Target, a bacterial thioredoxin-like fold domain-containing protein: MKIKVLGTGCAKCDQLERDVINCLAEMDVAADVEKVKDINKIMDYKVMLTPALVINDKVKVSGKAPKKTEIEKLIKEELS

Starting binder, a nanobody of 125 residues: QVQLVESGGGVVQPGRSLRLSCAASGSTSNIESMGWYRQAPGKQRELVASIDIGDGSTNYADSVKGRFTISRDNSKNTMYLQMNSLKPEDTAVYYCYALANLGGDYYSYRKRRYWGQGTQVTVSS

Predicted complex (target, then binder):
Amino acid sequence: MKIKVLGTGCAKCDQLERDVINCLAEMDVAADVEKVKDINKIMDYKVMLTPALVINDKVKVSGKAPKKTEIEKLIKEELS
Amino acid sequence: QVQLVESGGGVVQPGRSLRLSCAASGSTSNIESMGWYRQAPGKQRELVASIDIGDGSTNYADSVKGRFTISRDNSKNTMYLQMNSLKPEDTAVYYCYALANLGGDYYSYRKRRYWGQGTQVTVSS
Repeated sequence: MKIKVLGTGCAKCDQLERDVINCLAEMDVAADVEKVKDINKIMDYKVMLTPALVINDKVKVSGKAPKKTEIEKLIKEELS
Repeated sequence: QVQLVESGGGVVQPGRSLRLSCAASGSTSNIESMGWYRQAPGKQRELVASIDIGDGSTNYADSVKGRFTISRDNSKNTMYLQMNSLKPEDTAVYYCYALANLGGDYYSYRKRRYWGQGTQVTVSS
């Protein structure tokens, strides 16, 4: 499972990264978490708004930092 | 690679104390935080406490605030969890973790979490 947090270093982006790391730990899911701040790399995902959560090259959320319960759901969708 | 070994678990009566230790070995220079999760039977793991290696800031679950204290010994790459006023609800397997920065720069970096094997803490009369 590949997990990326896209964002230019705002507080919401940092919160999303922390929440993703914690969700993975609580679910006992082994995955590295990549933080991508480079605007050129972010544009390659064709997202309009940051923060964004990308799992297995699929944009799951754009333009908000979802709550931990939604993050858990999005991770579960990629487990099956 | 980072290896983590927990110790200090056991069976104690309510109100007693235990001190858990977590020794880190291997490629430890990239560790940015360490801490503890616990897992009771039939439940998900939950964060208990964490410590940032850089600035020493700590974080605690509400259920353990005032009773548990996380600390570390920089010279030994060892982290501790002092658990006071233990309750039956604290019964769980306690897992040490380390969060490592695998490299990159300001614009892109990757983080990996490592787990210990777990140590059982049982609080019962």

The site covers a target helix bearing Glu17, Ile21 and Ala25, an acidic loop with Asp28 and Asp32, and a strand from Val33 to Val36 that leads into Lys37 and Asp38. The nanobody's CDR3 loop lies along the strand, while its framework meets the helix. Numbering is sequential along each chain and follows no antibody scheme. All structures and binding outcomes here come from computation, and none has been measured.

## Round 1: positions 106 and 108

What does Y106I/S108Y do to the starting design? In CDR3, Tyr106 only grazes the target's Lys37, and Ser108 hydrogen-bonds to its Glu34.

Predicted affinity increases, and the pair becomes the running best. Ile106 stays at the fringe, while Tyr108 trades the hydrogen bond for packing against the target's Val36. That nonpolar contact may help, but neither swap can be credited alone.

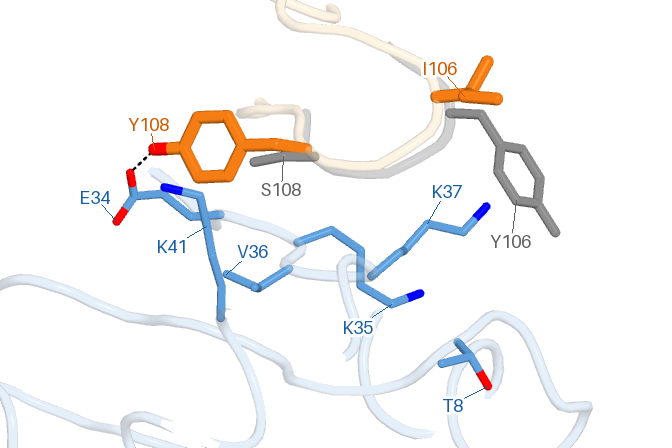
Y106I/S108Y near the target's Glu34, Val36 and Lys37, with old side chains gray, new ones orange and target residues blue. The close-ups each come from a single predicted structure, whose polar contacts are dashed; only those that persist from model to model count as bonds in the text.

## Round 2: position 108

The binder's Tyr108 now rests on the target's Val36. How does Y108L, with its branched aliphatic side chain, compare?

It is predicted to bind far more weakly, so tyrosine stays. Leu108 packs against both Val36 and Glu34, and the contacts offer no clear reason for the drop.

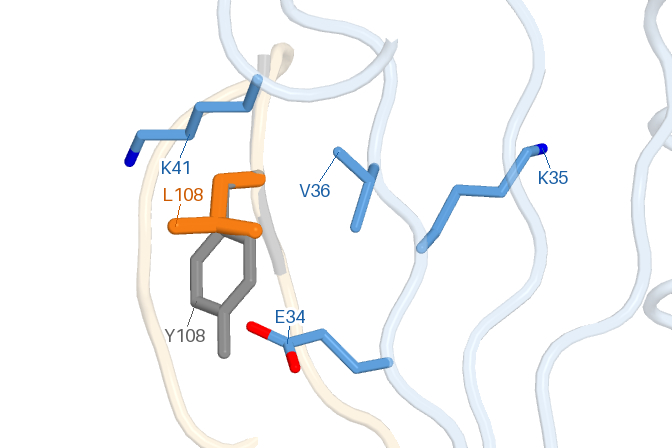
Y108L beside the target's Glu34 and Val36.

## Round 3: position 113

What follows from removing a charge with R113Q? In the running best, Arg113 of CDR3 hydrogen-bonds to the backbone of the target's Ile21 and packs against Ile21 and Ala25.

The variant comes out ahead in the prediction and is carried forward. Gln113 keeps the backbone bond and the Ala25 contact. Arginine had no salt bridge here, so a neutral amide may do the same job with less cost for burying a charge.

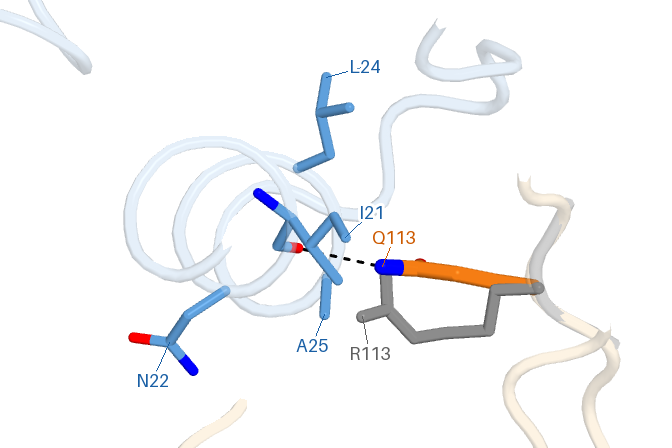
R113Q beside the target's Ile21, Leu24 and Ala25.

## Round 4: position 111

The binder's Lys111 forms a salt bridge with the target's Glu17 and a backbone hydrogen bond with its Val33. What does trimming it with K111A do?

The design is much less likely to bind, by the model, and no reliable pose emerges. Alanine can still make backbone bonds, so the missing salt bridge is the likelier cause.

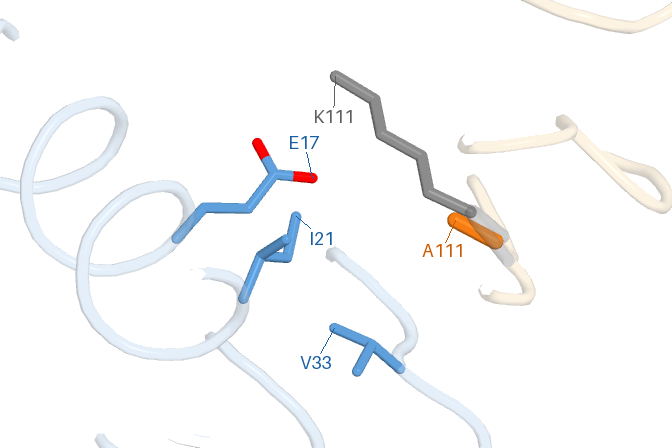
K111A with the target's Glu17, Ile21 and Val33.

## Round 5: positions 102 and 109

How does L102F/Y109F fare? The binder's Leu102 just brushes the target's Asp32. Its Tyr109 hydrogen-bonds to Glu17, packs against Glu17 and Lys35, and pairs with the Lys35 backbone.

Predicted affinity decreases sharply, and the model cannot place the binder with confidence. Phe109 lacks the hydroxyl that can bond to Glu17, though the bulkier Phe102 could also be responsible.

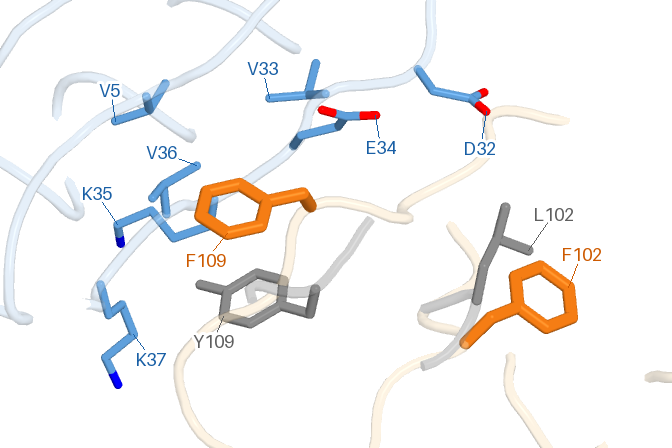
L102F/Y109F laid onto the earlier design's pose, near the target's Asp32, Glu34 and Lys35.

## Round 6: position 109

What if Y109K puts a positive charge where the binder's tyrosine touches the target's Glu17 and Lys35?

This variant falls far behind in the prediction and has no dependable pose. Lysine could in principle pair with Glu17, but it lacks a flat ring for packing and may be repelled by Lys35.

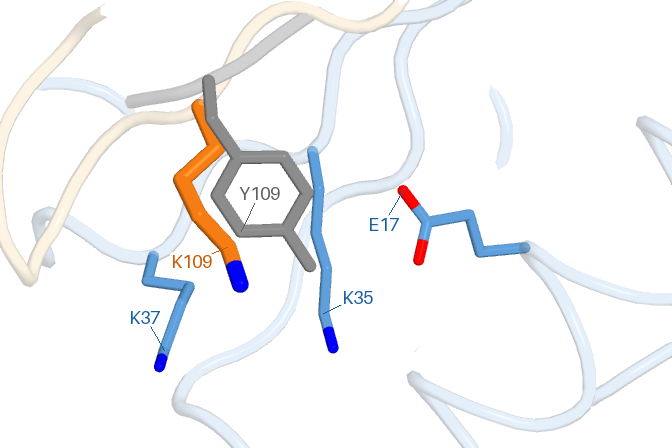
Y109K with the target's Glu17, Lys35 and Lys37.

## Round 7: positions 108 and 110

In the running best, Tyr108 now lies against the target's Glu34 and hydrogen-bonds to it, while Arg110 packs and forms salt bridges with Asp32 and Glu34. What happens when Y108R/R110Y exchanges them?

Binding is predicted to be much weaker, and the pose becomes uncertain. Net charge is unchanged, which suggests that placement matters, perhaps because position 110 reaches both acids. The two effects cannot be separated.

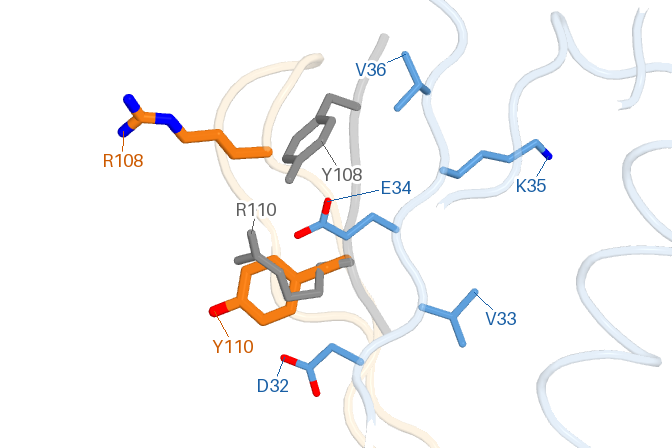
Y108R/R110Y laid onto the earlier design's pose, along the target's Asp32 to Val36.

## Round 8: positions 102 and 107

What comes of L102R/Y107F? The binder's Leu102 scarcely reaches the target's Asp32, while Tyr107 bonds backbone to backbone with Lys37 and packs against Asp38.

The pair is far less likely to bind, by the model. Arg102 finds no lasting partner, and Phe107 keeps the earlier contacts and adds a backbone bond to Asp38. Elsewhere, the binder's Arg112 loses its packing on Asp32, and Gln113 its packing on Ala25. The loop may have shifted, through either swap.

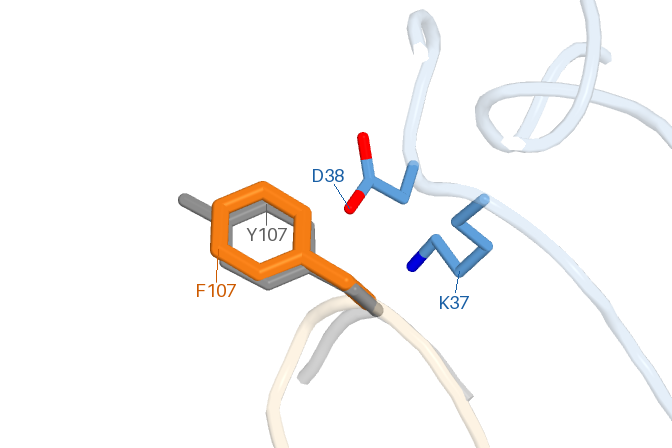
Y107F, one swap of the pair, beside the target's Lys37 and Asp38.

## Round 9: position 109

How does the smaller polar ring of Y109H compare with the binder's tyrosine, which bonds to the target's Glu17 and lies against Lys35?

Predicted affinity drops steeply, leaving no trustworthy pose. Histidine can both pack and hydrogen-bond, but it may be too short to reach Glu17 from this backbone position.

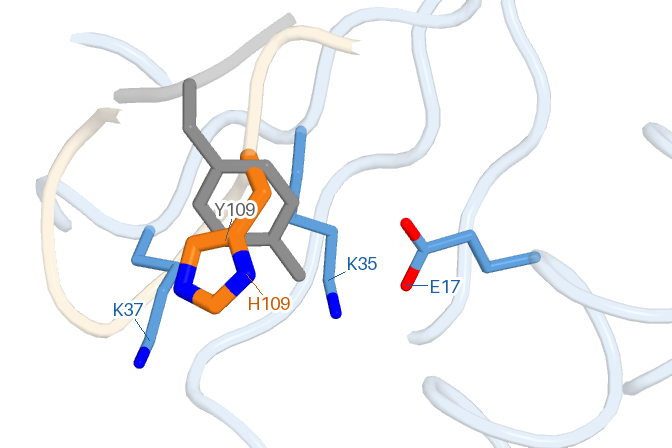
Y109H laid onto the earlier design's pose, with the target's Glu17, Lys35 and Lys37.

## Round 10: position 107

The binder's Tyr107 pairs with the backbone of the target's Lys37 and rests on Asp38. What does Y107K change?

It comes out behind in the prediction, so the running best stands. Lys107 retains both contacts but forms no salt bridge with Asp38. A flexible chain may pack or support the loop less well than tyrosine, though the contacts do not show this.

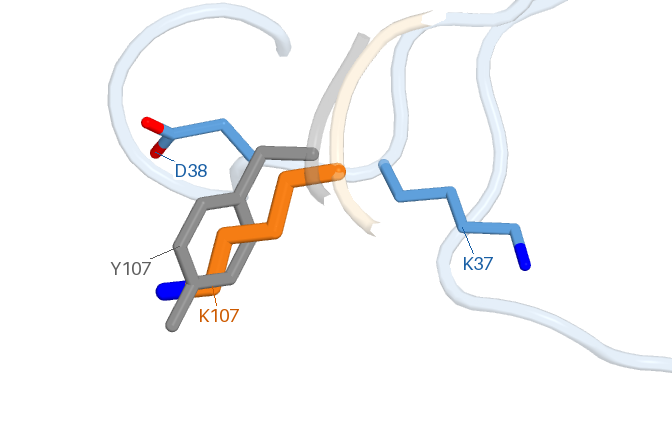
Y107K beside the target's Lys37 and Asp38.

## Round 11: position 99

Leu99 of CDR3 packs against Ile21 on the target's helix. What is the effect of substituting its isomer, L99I?

The model finds binding much less likely and settles on no convincing pose. Isoleucine is similarly hydrophobic but branches closer to the backbone, so shape probably matters, either for meeting Ile21 or for seating the loop.

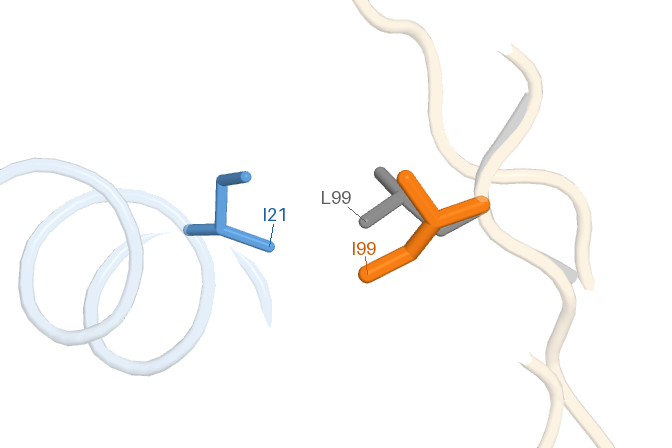
L99I beside the target's Ile21.

## Round 12: positions 107 and 112

Where does Y107H/R112Y lead? The binder's Tyr107 contacts the target's Lys37 backbone and Asp38, and its Arg112 lies against Asp32 in a salt bridge.

The design is predicted to bind far more weakly, with its placement unresolved. Tyr112 cannot supply the charge that complements Asp32, a plausible cause, although His107 may contribute.

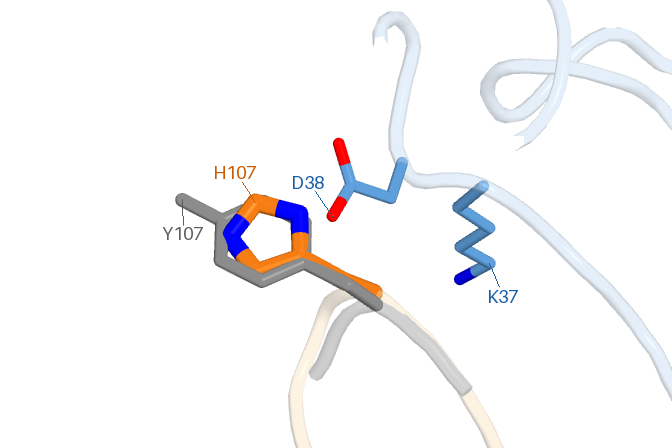
Y107H, one swap of the pair, beside the target's Lys37 and Asp38.

## Round 13: position 109

The binder's Tyr109 meets the target's Glu17 and Lys35 and also bonds through its backbone. What happens when Y109G removes the side chain?

A large decrease in predicted affinity follows, with no reliable pose. Backbone pairing alone seems insufficient here, and glycine may also loosen the loop.

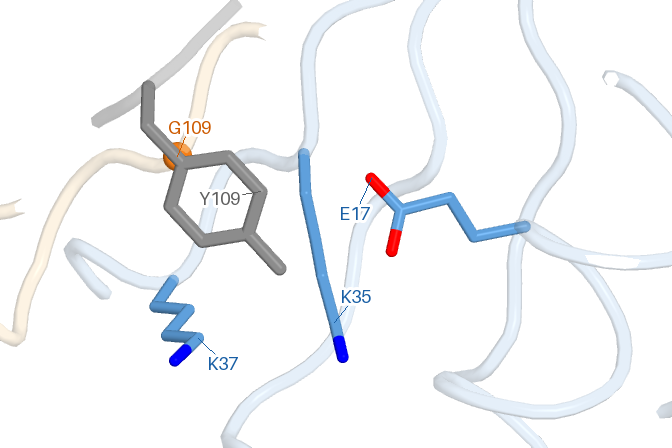
Y109G with the target's Glu17, Lys35 and Lys37.

## Round 14: position 109

How does Y109N do, offering an amide in place of the binder's tyrosine against the target's Glu17 and Lys35?

It lands far behind in the prediction, again without a credible pose. Asparagine can donate a hydrogen bond but is short. Every replacement tried here lacks tyrosine's combination of a broad ring and a distant hydroxyl, which may explain the pattern.

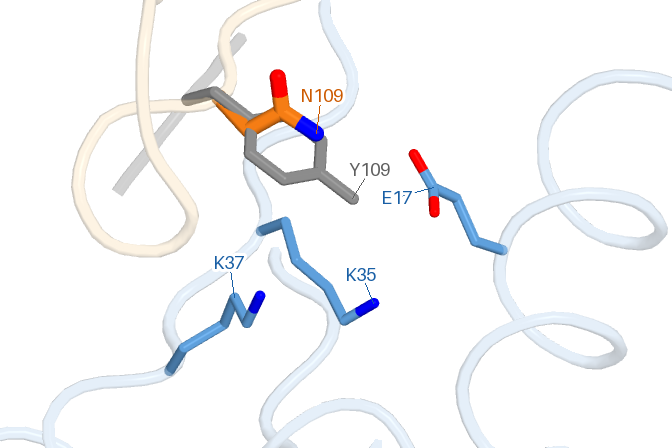
Y109N laid onto the earlier design's pose, with the target's Glu17, Lys35 and Lys37.

## Round 15: position 108

What does Y108Q make of the spot where the binder's tyrosine packs against the target's Glu34 and hydrogen-bonds to it?

Predicted affinity is about the same, and tyrosine is retained. Gln108 bonds to the target's Glu34 and Lys41 and packs against Val36, while the binder's Arg110 stops packing on Glu34. The gains and losses may cancel, and a ring appears unnecessary here.

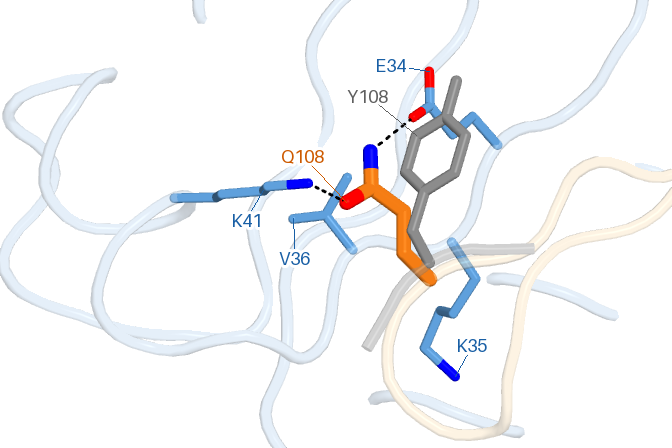
Y108Q among the target's Glu34, Val36 and Lys41.

## Round 16: positions 107 and 111

How does the model respond to Y107N/K111L? The binder's Tyr107 touches the target's Lys37 and Asp38, and Lys111 pairs with Glu17 by charge and with Val33 by backbone.

The pair is predicted to bind much more weakly and cannot be positioned with confidence. Leucine, like alanine earlier, leaves Glu17 without its salt bridge. That could be enough, but Asn107 may add to the loss.

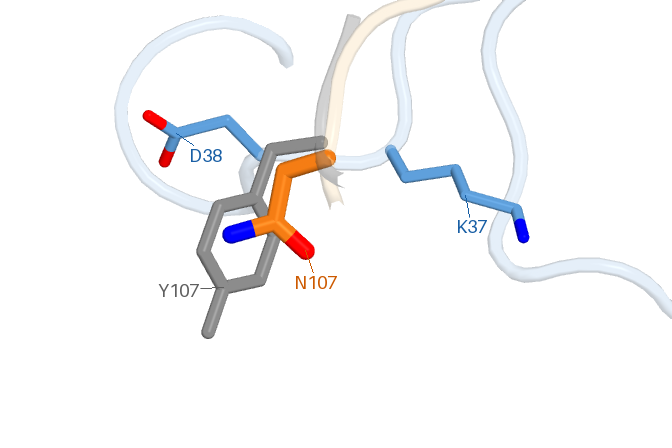
Y107N, one swap of the pair, beside the target's Lys37 and Asp38.

## Round 17: position 108

What results from Y108G, which strips away the binder side chain that packs against and bonds to the target's Glu34?

The design is predicted to bind more tightly and becomes the running best. Gly108 only skims the target's Lys35 and Lys37, but the neighboring Tyr109 gains a hydrogen bond to Lys35. Glycine's flexibility may let that neighbor settle better. Size alone is no explanation, since tyrosine and glutamine both do much better than leucine in the prediction.

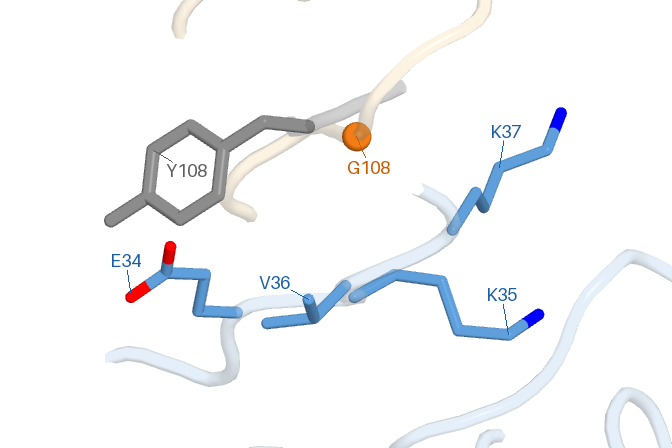
Y108G along the target's Glu34 to Lys37.

## What this target wants from a binder

The overall best carries Y106I/S108G/R113Q. It comes out far ahead of the start in the prediction, with a confidently modelled interface.

Its sequence: QVQLVESGGGVVQPGRSLRLSCAASGSTSNIESMGWYRQAPGKQRELVASIDIGDGSTNYADSVKGRFTISRDNSKNTMYLQMNSLKPEDTAVYYCYALANLGGDIYGYRKRQYWGQGTQVTVSS

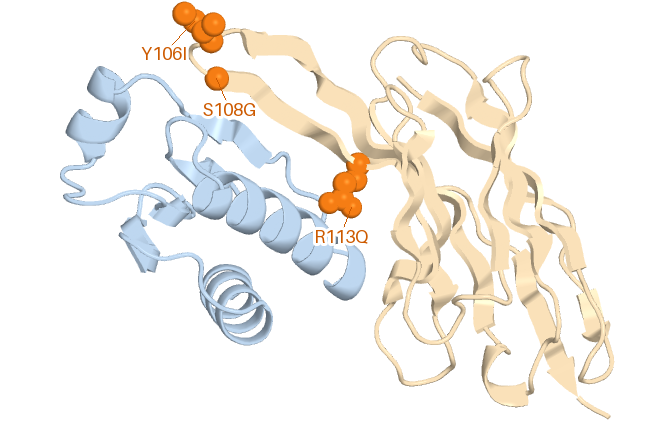
The whole final complex, with the target pale blue, the binder pale orange and side chains that differ from the start as orange spheres.

The predictions favor a CDR3 that pairs with the target's backbone through binder positions 107, 109 and 111. The best-supported side chains are Tyr109 against the target's Glu17 and Lys35, Lys111 for the Glu17 salt bridge, and Leu99 against Ile21. Tyrosine is also preferred to lysine at 107. Arg110 and Arg112 complement the target's Asp32, though each is changed only within a pair.

Position 113 favors neutral glutamine over arginine for bonding to the target's Ile21 backbone, and 108 does best as glycine. Ile106 is never tested alone. The framework contacts are also untested: the binder's Tyr37 meets Asn22 and Ala25, Trp115 meets Ala25, and Gln44 and Arg45 reach the acidic Glu26, Glu72 and Asp28.

The predictions argue against replacing Tyr109, removing charges that form salt bridges, or putting isoleucine at 99 or leucine at 108. More tentatively, they disfavor bulkier residues at 102.